# A nanobody against a Phenylobacterium GFA family protein

The binder covers a largely hydrophobic patch on a GFA family protein from Phenylobacterium sp., where aromatic side chains on strands are bordered by a short helix and loops bearing charged residues.

Target sequence: MKKTYHGSCHCQAVAFEVDLDLQAGTSKCDCSFCTKNRYWKAFAQAKDVRVLQGQDQLTDYQWGPKHLHLWFCKHCGARPYGTGELEELGGAFYAINLACLDDLAPEEWVAAPVFVMDGRHGEYEREADVRGHL

Starting nanobody: QVQLQESGGGLVQPGGSLRLSCTASESSDSINVNGWYRQISGKERELVARIRIRSGSTDYSDSVKGRFTITRDNTKNTVYLQMNSLKRGDTAVYYCNARLILKEVLYSIWGQGTQVTVSS

A model of the two together, with the target as the first chain:
């Protein structure tokens, strides 16, 4: 079931809405970026996201092949979402940081399926063997 | 782009059996989980069963445990839902789901749904 969630960075300079069905899956990754940032995410098509304010308050970080815009708030450092392009998702997509969803109940969050990608070895379609530290 | 085609729905009496099939339009190493969901009229879509492609491990909702079995034939890119001991409460539209990972992005695709009606 797709629900509308409201998200923000910590200082509230960035605010957005997103329609997500968390039972369809969430992800973590053990690559260096996601490990350092504690980045538990869900992906949404651009049509399901509405940035309400603060897009101009985000700083762009890109690394590796630079396929993704790993945005963070220039004031508080929180990472409300990233963006990228994937034809299978209709072009533009968002990677939503679940920690930035203000109305995500803990019960909903812990019940969601999570896939932990093996990003340390560049094998994102495989699950990481060790995941308890993520 | 991968598409899912469902079949096997229909009308059945209580206590009867049906087998649903869902075939992916092409082989894809990106599919990592298949599942069946259902939507009972007036309710939200709910998980029925899912299977991890690589490990074969399965999950079932409590309402179907012991009666439904999910399996996958990897050579045919087909996932099956065997539904035994059907009850009137199992009447729903059943949807096939595939969870994919492509270019570090996790997303789902859905079939069109197939009606299962349990009535005398």
């Amino acid at each position: 079931m797709k629900k509308t969630y409201h998200g923000s960075c910590h200082c509230q300079a960035v605010a957005f809405e997103v329609d997500l069905d968390l039972q369809a899956g969430t992800s973590k990754c053990d690559c260096s970026f996601c490990t350092k940032n504690r980045y538990w995410k869900a992906f949404a098509q651009a049509k399901d996201v509405r940035v309400l304010q603060g897009q101009d308050q985000l700083t762009d970080y890109q690394w590796g092949p630079k396929h993704l815009h790993l945005w963070f708030c220039k004031h508080c450092g929180a990472r409300p979402y990233g963006t990228g392009e994937l034809e299978e998702l209709g072009g533009a997509f968002y990677a939503i940081n679940l920690a930035c969803l203000d109305d995500l109940a803990p019960e909903e969050w812990v019940a969601a399926p999570v896939f932990v990608m093996d990003g340390r070895h560049g094998e994102y379609e495989r699950e990481a063997d060790v995941r308890g530290h993520l | 782009q991968v598409q899912l085609q469902e079949s096997g729905g229909g009308l059945v009496q209580p206590g009867g059996s049906l087998r649903l099939s869902c075939t992916a339009s092409e082989s894809s190493d990106s599919i990592n989980v298949n599942g069946w969901y259902r939507q009972i009229s007036g309710k939200e879509r709910e998980l029925v069963a899912r299977i991890r492609i690589r490990s074969g491990s399965t999950d079932y909702s409590d309402s179907v445990k012991g009666r439904f079995t999910i399996t996958r034939d990897n050579t045919k890119n087909t996932v099956y839902l065997q539904m035994n001991s059907l009850k009137r409460g199992d009447t729903a539209v059943y949807y096939c789901n595939a969870r994919l990972i492509l270019k570090e992005v996790l997303y789902s695709i859905w079939g069109q749904g197939t009606q299962v009606t349990v009535s005398s």

Numbering is sequential along each chain, with no antibody scheme applied. All structures and effects here come from a structural model and, though plausible, have not been verified by experiment. Each step mutates the parent, the best design up to that point.

## CDR3 and its surroundings

What do R50M in CDR2 and Y107L in CDR3 do together? Predicted affinity rises, and the pair becomes part of the parent. L107 keeps the tyrosine's contact with target L89 and adds F43 and A44, while M50 loses steady contact with target P113. Binder R45 gains a salt bridge to target D21, though Y37 loses its backbone hydrogen bond to target Q23. Leucine may fit this hydrophobic spot better, but neither mutation is tested alone.

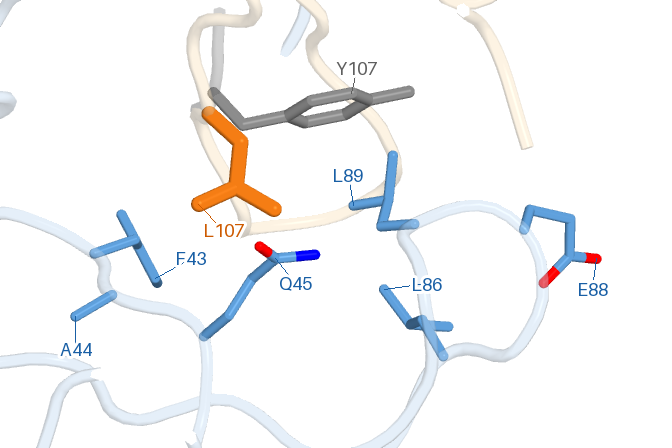
Y107L near target F43, A44 and L89, with the old side chain gray, the new one orange and target residues blue. The close-ups each come from a single predicted structure, whose polar contacts are dashed; a bond that most other predictions lack is treated as absent in the text.

How does L102F in CDR3 fare? The ranking hardly moves, and the parent stays. Phenylalanine meets the same target residues as leucine, L86, E88 and L89, so the larger ring seems to add little.

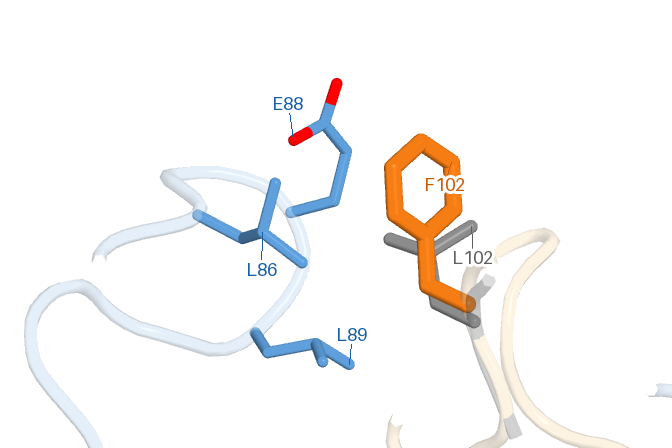
L102F beside target L86, E88 and L89.

What about E104Y, further along the loop? It ranks worse. Tyrosine keeps the glutamate's contacts with target L68 and Y124 and reaches F93, but binder L100 and L102 lose target L89 and L86, respectively. The local gain may come at the expense of the rest of this loop.

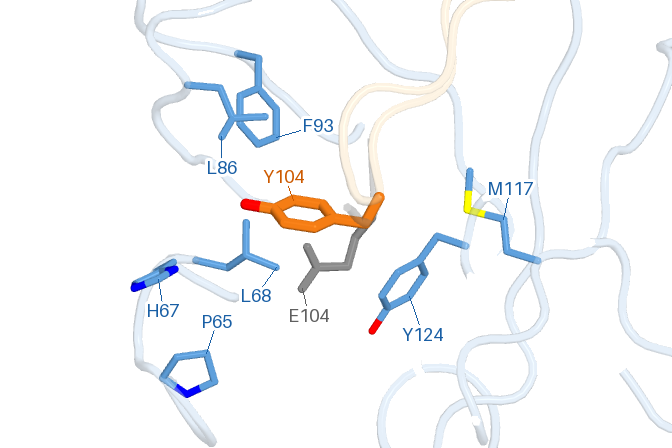
E104Y among target L68, F93 and Y124.

What follows from L106F in CDR3? The calculation disfavors it. Phenylalanine retains the leucine's contacts with target F43, F115 and M117 and adds G25. These contacts do not explain the decline, though the ring may be an awkward fit.

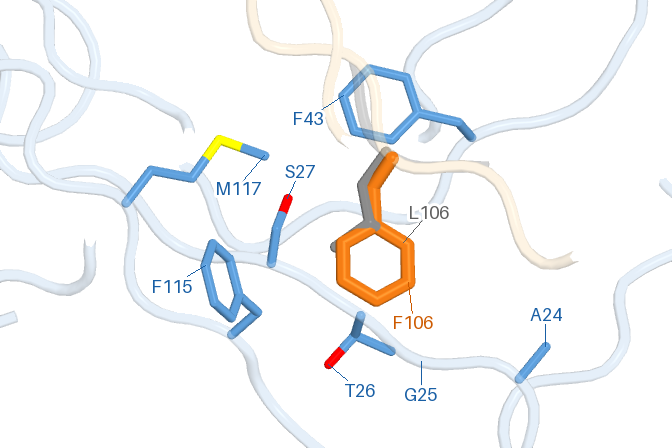
L106F with target G25, F43, F115 and M117.

## Near target A24 and L89

How does R99S, at the start of CDR3, compare? Predicted affinity is about level, so the parent is kept. Arginine only grazes target F115, and serine only grazes A24. With gains and losses elsewhere, the arginine appears to contribute little.

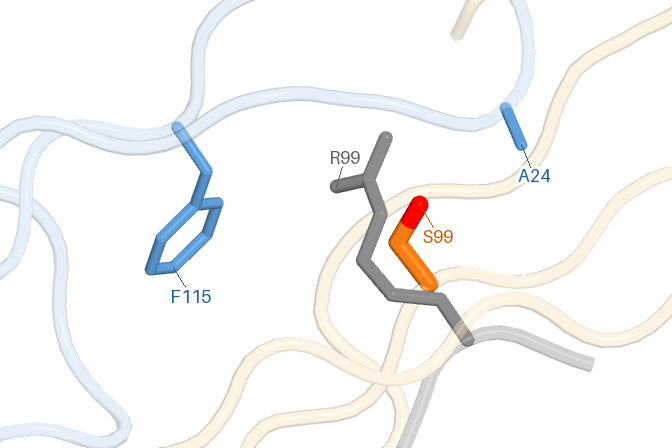
R99S near target A24 and F115.

What happens with L102P? The modelled interface deteriorates sharply. Leucine rests against target L86, E88 and L89, but the proline variant cannot be placed reliably. Proline restricts the backbone and lacks an amide hydrogen, so it may distort CDR3.

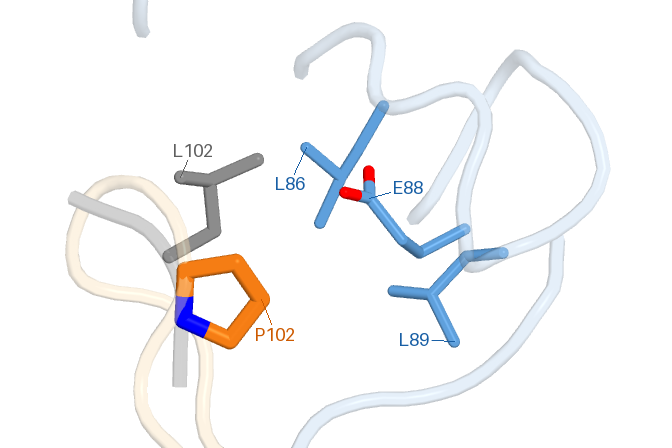
L102P with target L86, E88 and L89.

What results from combining L106F with S108A in CDR3? The pair ranks worse, and its position on the target is uncertain. Alanine lacks the hydroxyl with which S108 bonds to the backbone of target A24. Since L106F is already disfavored alone, the alanine's share is unclear.

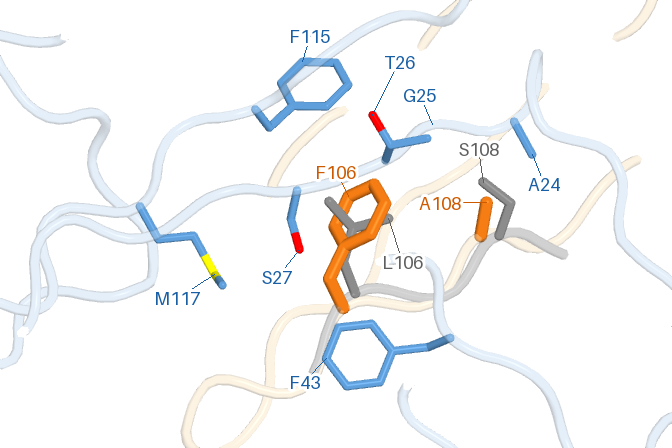
L106F and S108A near target A24, F43, F115 and M117.

How do R99H and L100F, neighbors in CDR3, fare together? Predicted affinity falls. Histidine gains a hydrogen bond to the backbone of target A24, but F100 loses the leucine's contact with target L89, as does binder L102. Those losses may outweigh the bond, although the two mutations cannot be judged separately.

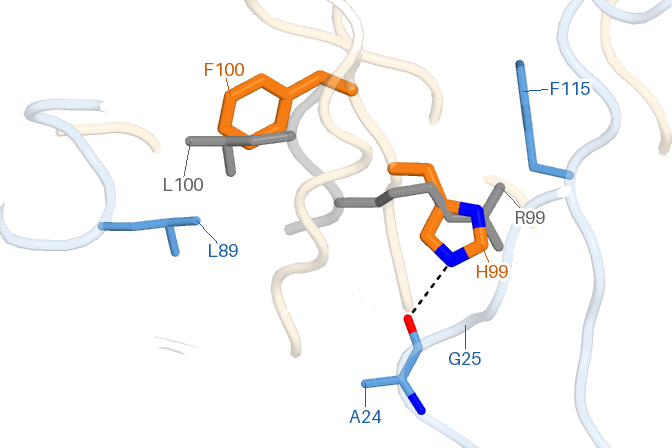
R99H and L100F with target A24, L89 and F115.

What does S108Y do? It is strongly disfavored by the calculation, which finds no dependable arrangement for the complex. Serine sits close enough to bond with the backbone of target A24, and there may be no room for a ring.

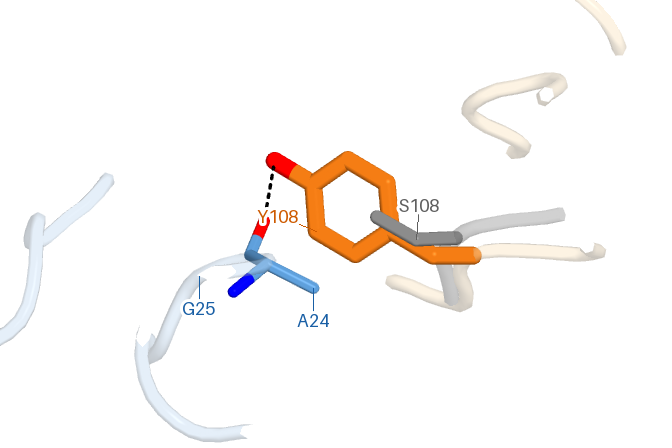
S108Y beside target A24 and G25.

What is the effect of L107S? The modelled interface deteriorates. Leucine lies against target F43, A44 and L89, whereas serine only brushes L89, and binder R45 loses its salt bridge to target D21. A small polar side chain probably leaves this hydrophobic spot uncovered.

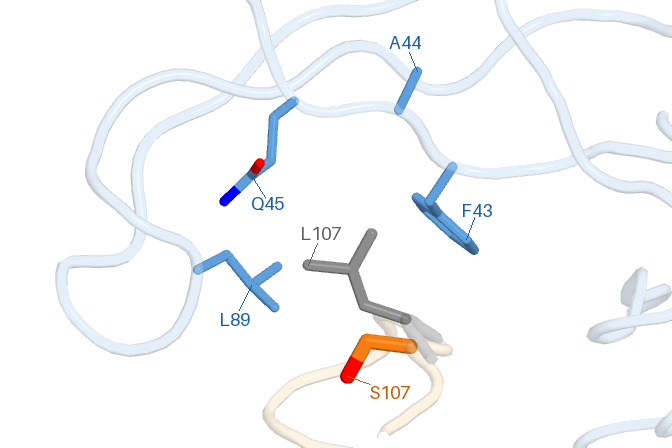
L107S near target F43, A44 and L89.

How does R99W compare? Predicted affinity rises substantially, and this design becomes the parent. Where arginine skims target F115, tryptophan lies across A24, G25, P113, V114 and F115 and hydrogen-bonds to the A24 backbone. Binder N32 and V33 also gain contact with target F115, but they do so with R99S too, without benefit. Histidine makes a bond to A24 as well, so the broad coverage of the indole ring is the likeliest advantage.

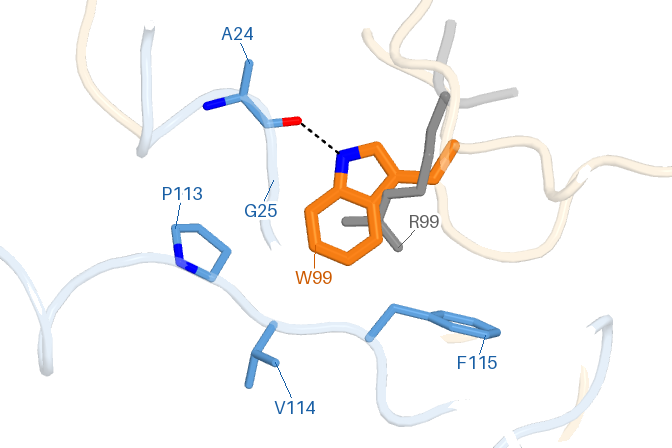
R99W with target A24, G25, P113, V114 and F115.

## Beside target Y124

What does E104Y do with W99 in place? This time the ranking is essentially unchanged, and E104 stays. Tyrosine keeps target Y124 and adds H67 and L68, while binder L107 loses target E88 and L89. Again, added contact here comes with losses elsewhere in CDR3.

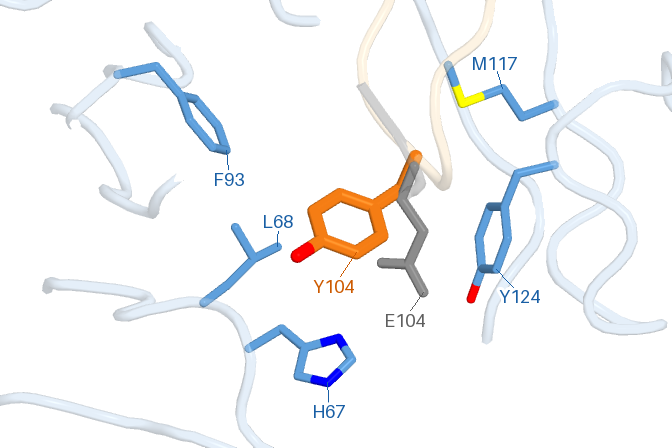
E104Y among target H67, L68 and Y124.

What about E104G together with L106P? The design ranks far worse. Glycine trades contact with target Y124 for glancing touches, proline keeps F43 but loses F115, and binder I101 loses target M117 and Y124. Either mutation could reshape the loop, glycine by loosening it and proline by constraining it.

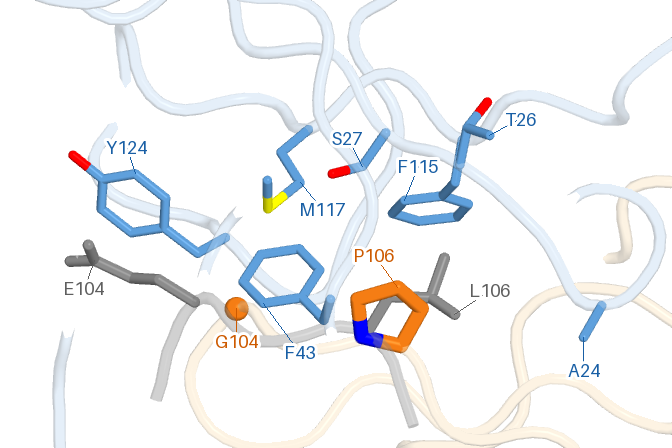
E104G and L106P near target F43, F115, M117 and Y124.

## CDR1, CDR2 and the edges of the patch

How does R52K in CDR2 fare alongside S108A? The calculation disfavors the pair. Lysine preserves the salt bridge to target E127 but loses the arginine's hydrogen bond to the V114 backbone. Alanine still touches target A24 but no longer bonds to it. Either missing bond could account for the decline.

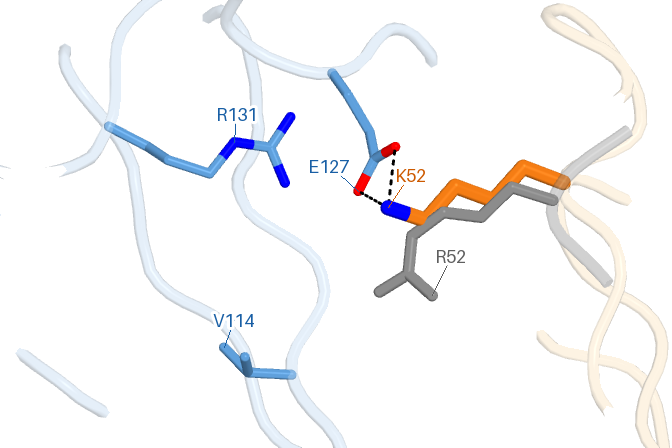
R52K with target V114, E127 and R131.

What comes of N32Q in CDR1? The modelled interface improves, and the mutation joins the parent. Asparagine touches target F115 and hydrogen-bonds to the E125 backbone, while glutamine rests against both without that bond. Binder L106 also loses target F115. The longer side chain may sit more comfortably, but the contacts offer no clear explanation.

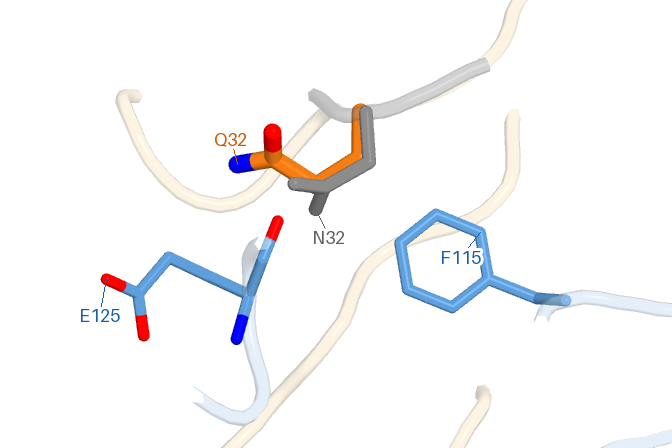
N32Q beside target F115 and E125.

What do V33D in CDR1 and R54Y in CDR2 do together? Predicted affinity falls steeply. Aspartate nearly loses the valine's contact with target F115. Tyrosine stays against target R126 and removes a pairing of like charges, but gives up the arginine's bond to the E125 backbone. A carboxylate beside a hydrophobic ring and the missing bond are both plausible causes.

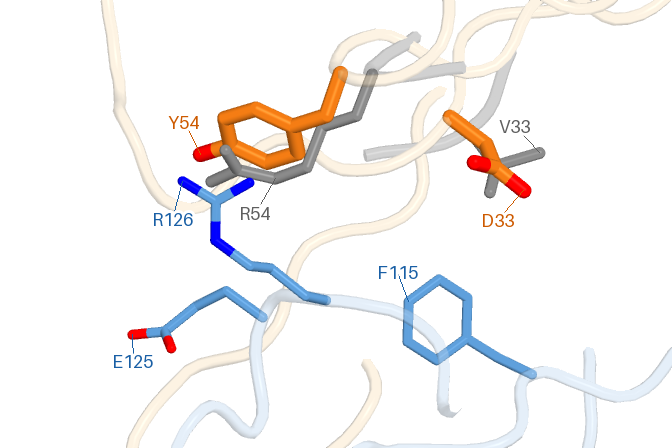
V33D and R54Y near target F115, E125 and R126.

## What the target wants

The best design carries N32Q, R50M, R99W and Y107L. It ranks far better than the start, and its interface is predicted with confidence.

Final nanobody: QVQLQESGGGLVQPGGSLRLSCTASESSDSIQVNGWYRQISGKERELVAMIRIRSGSTDYSDSVKGRFTITRDNTKNTVYLQMNSLKRGDTAVYYCNAWLILKEVLLSIWGQGTQVTVSS

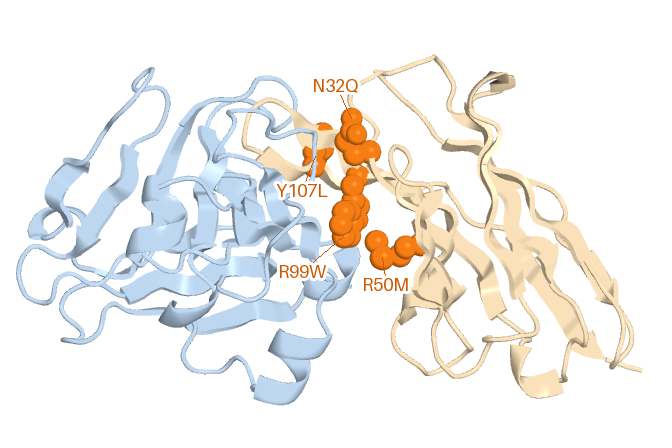
The final complex, with the target pale blue, the binder pale orange and side chains that differ from the start as orange spheres.

The predictions favor hydrophobic coverage by CDR3, above all tryptophan at binder position 99, spanning target A24 to F115. Leucine suits 106, against target F43, and 107, against L89, while 102 accepts leucine or phenylalanine. Binder I101 and V105 complete the covering, although neither is varied.

Around this core, the calculation favors glutamine at binder position 32. The best design also retains V33 against target F115, E104 against Y124, and S108, R52 and R54 bonded to the target backbone. Apart from S108Y and E104Y, changes at those retained positions come only in pairs, so their individual importance is less certain.

The predictions argue against proline within CDR3, aromatic rings at 106 or 108, serine at 107 and, more tentatively, aspartate at 33. Tyrosine at 104 brings no advantage, a reminder that touching more of the target does not by itself raise predicted affinity.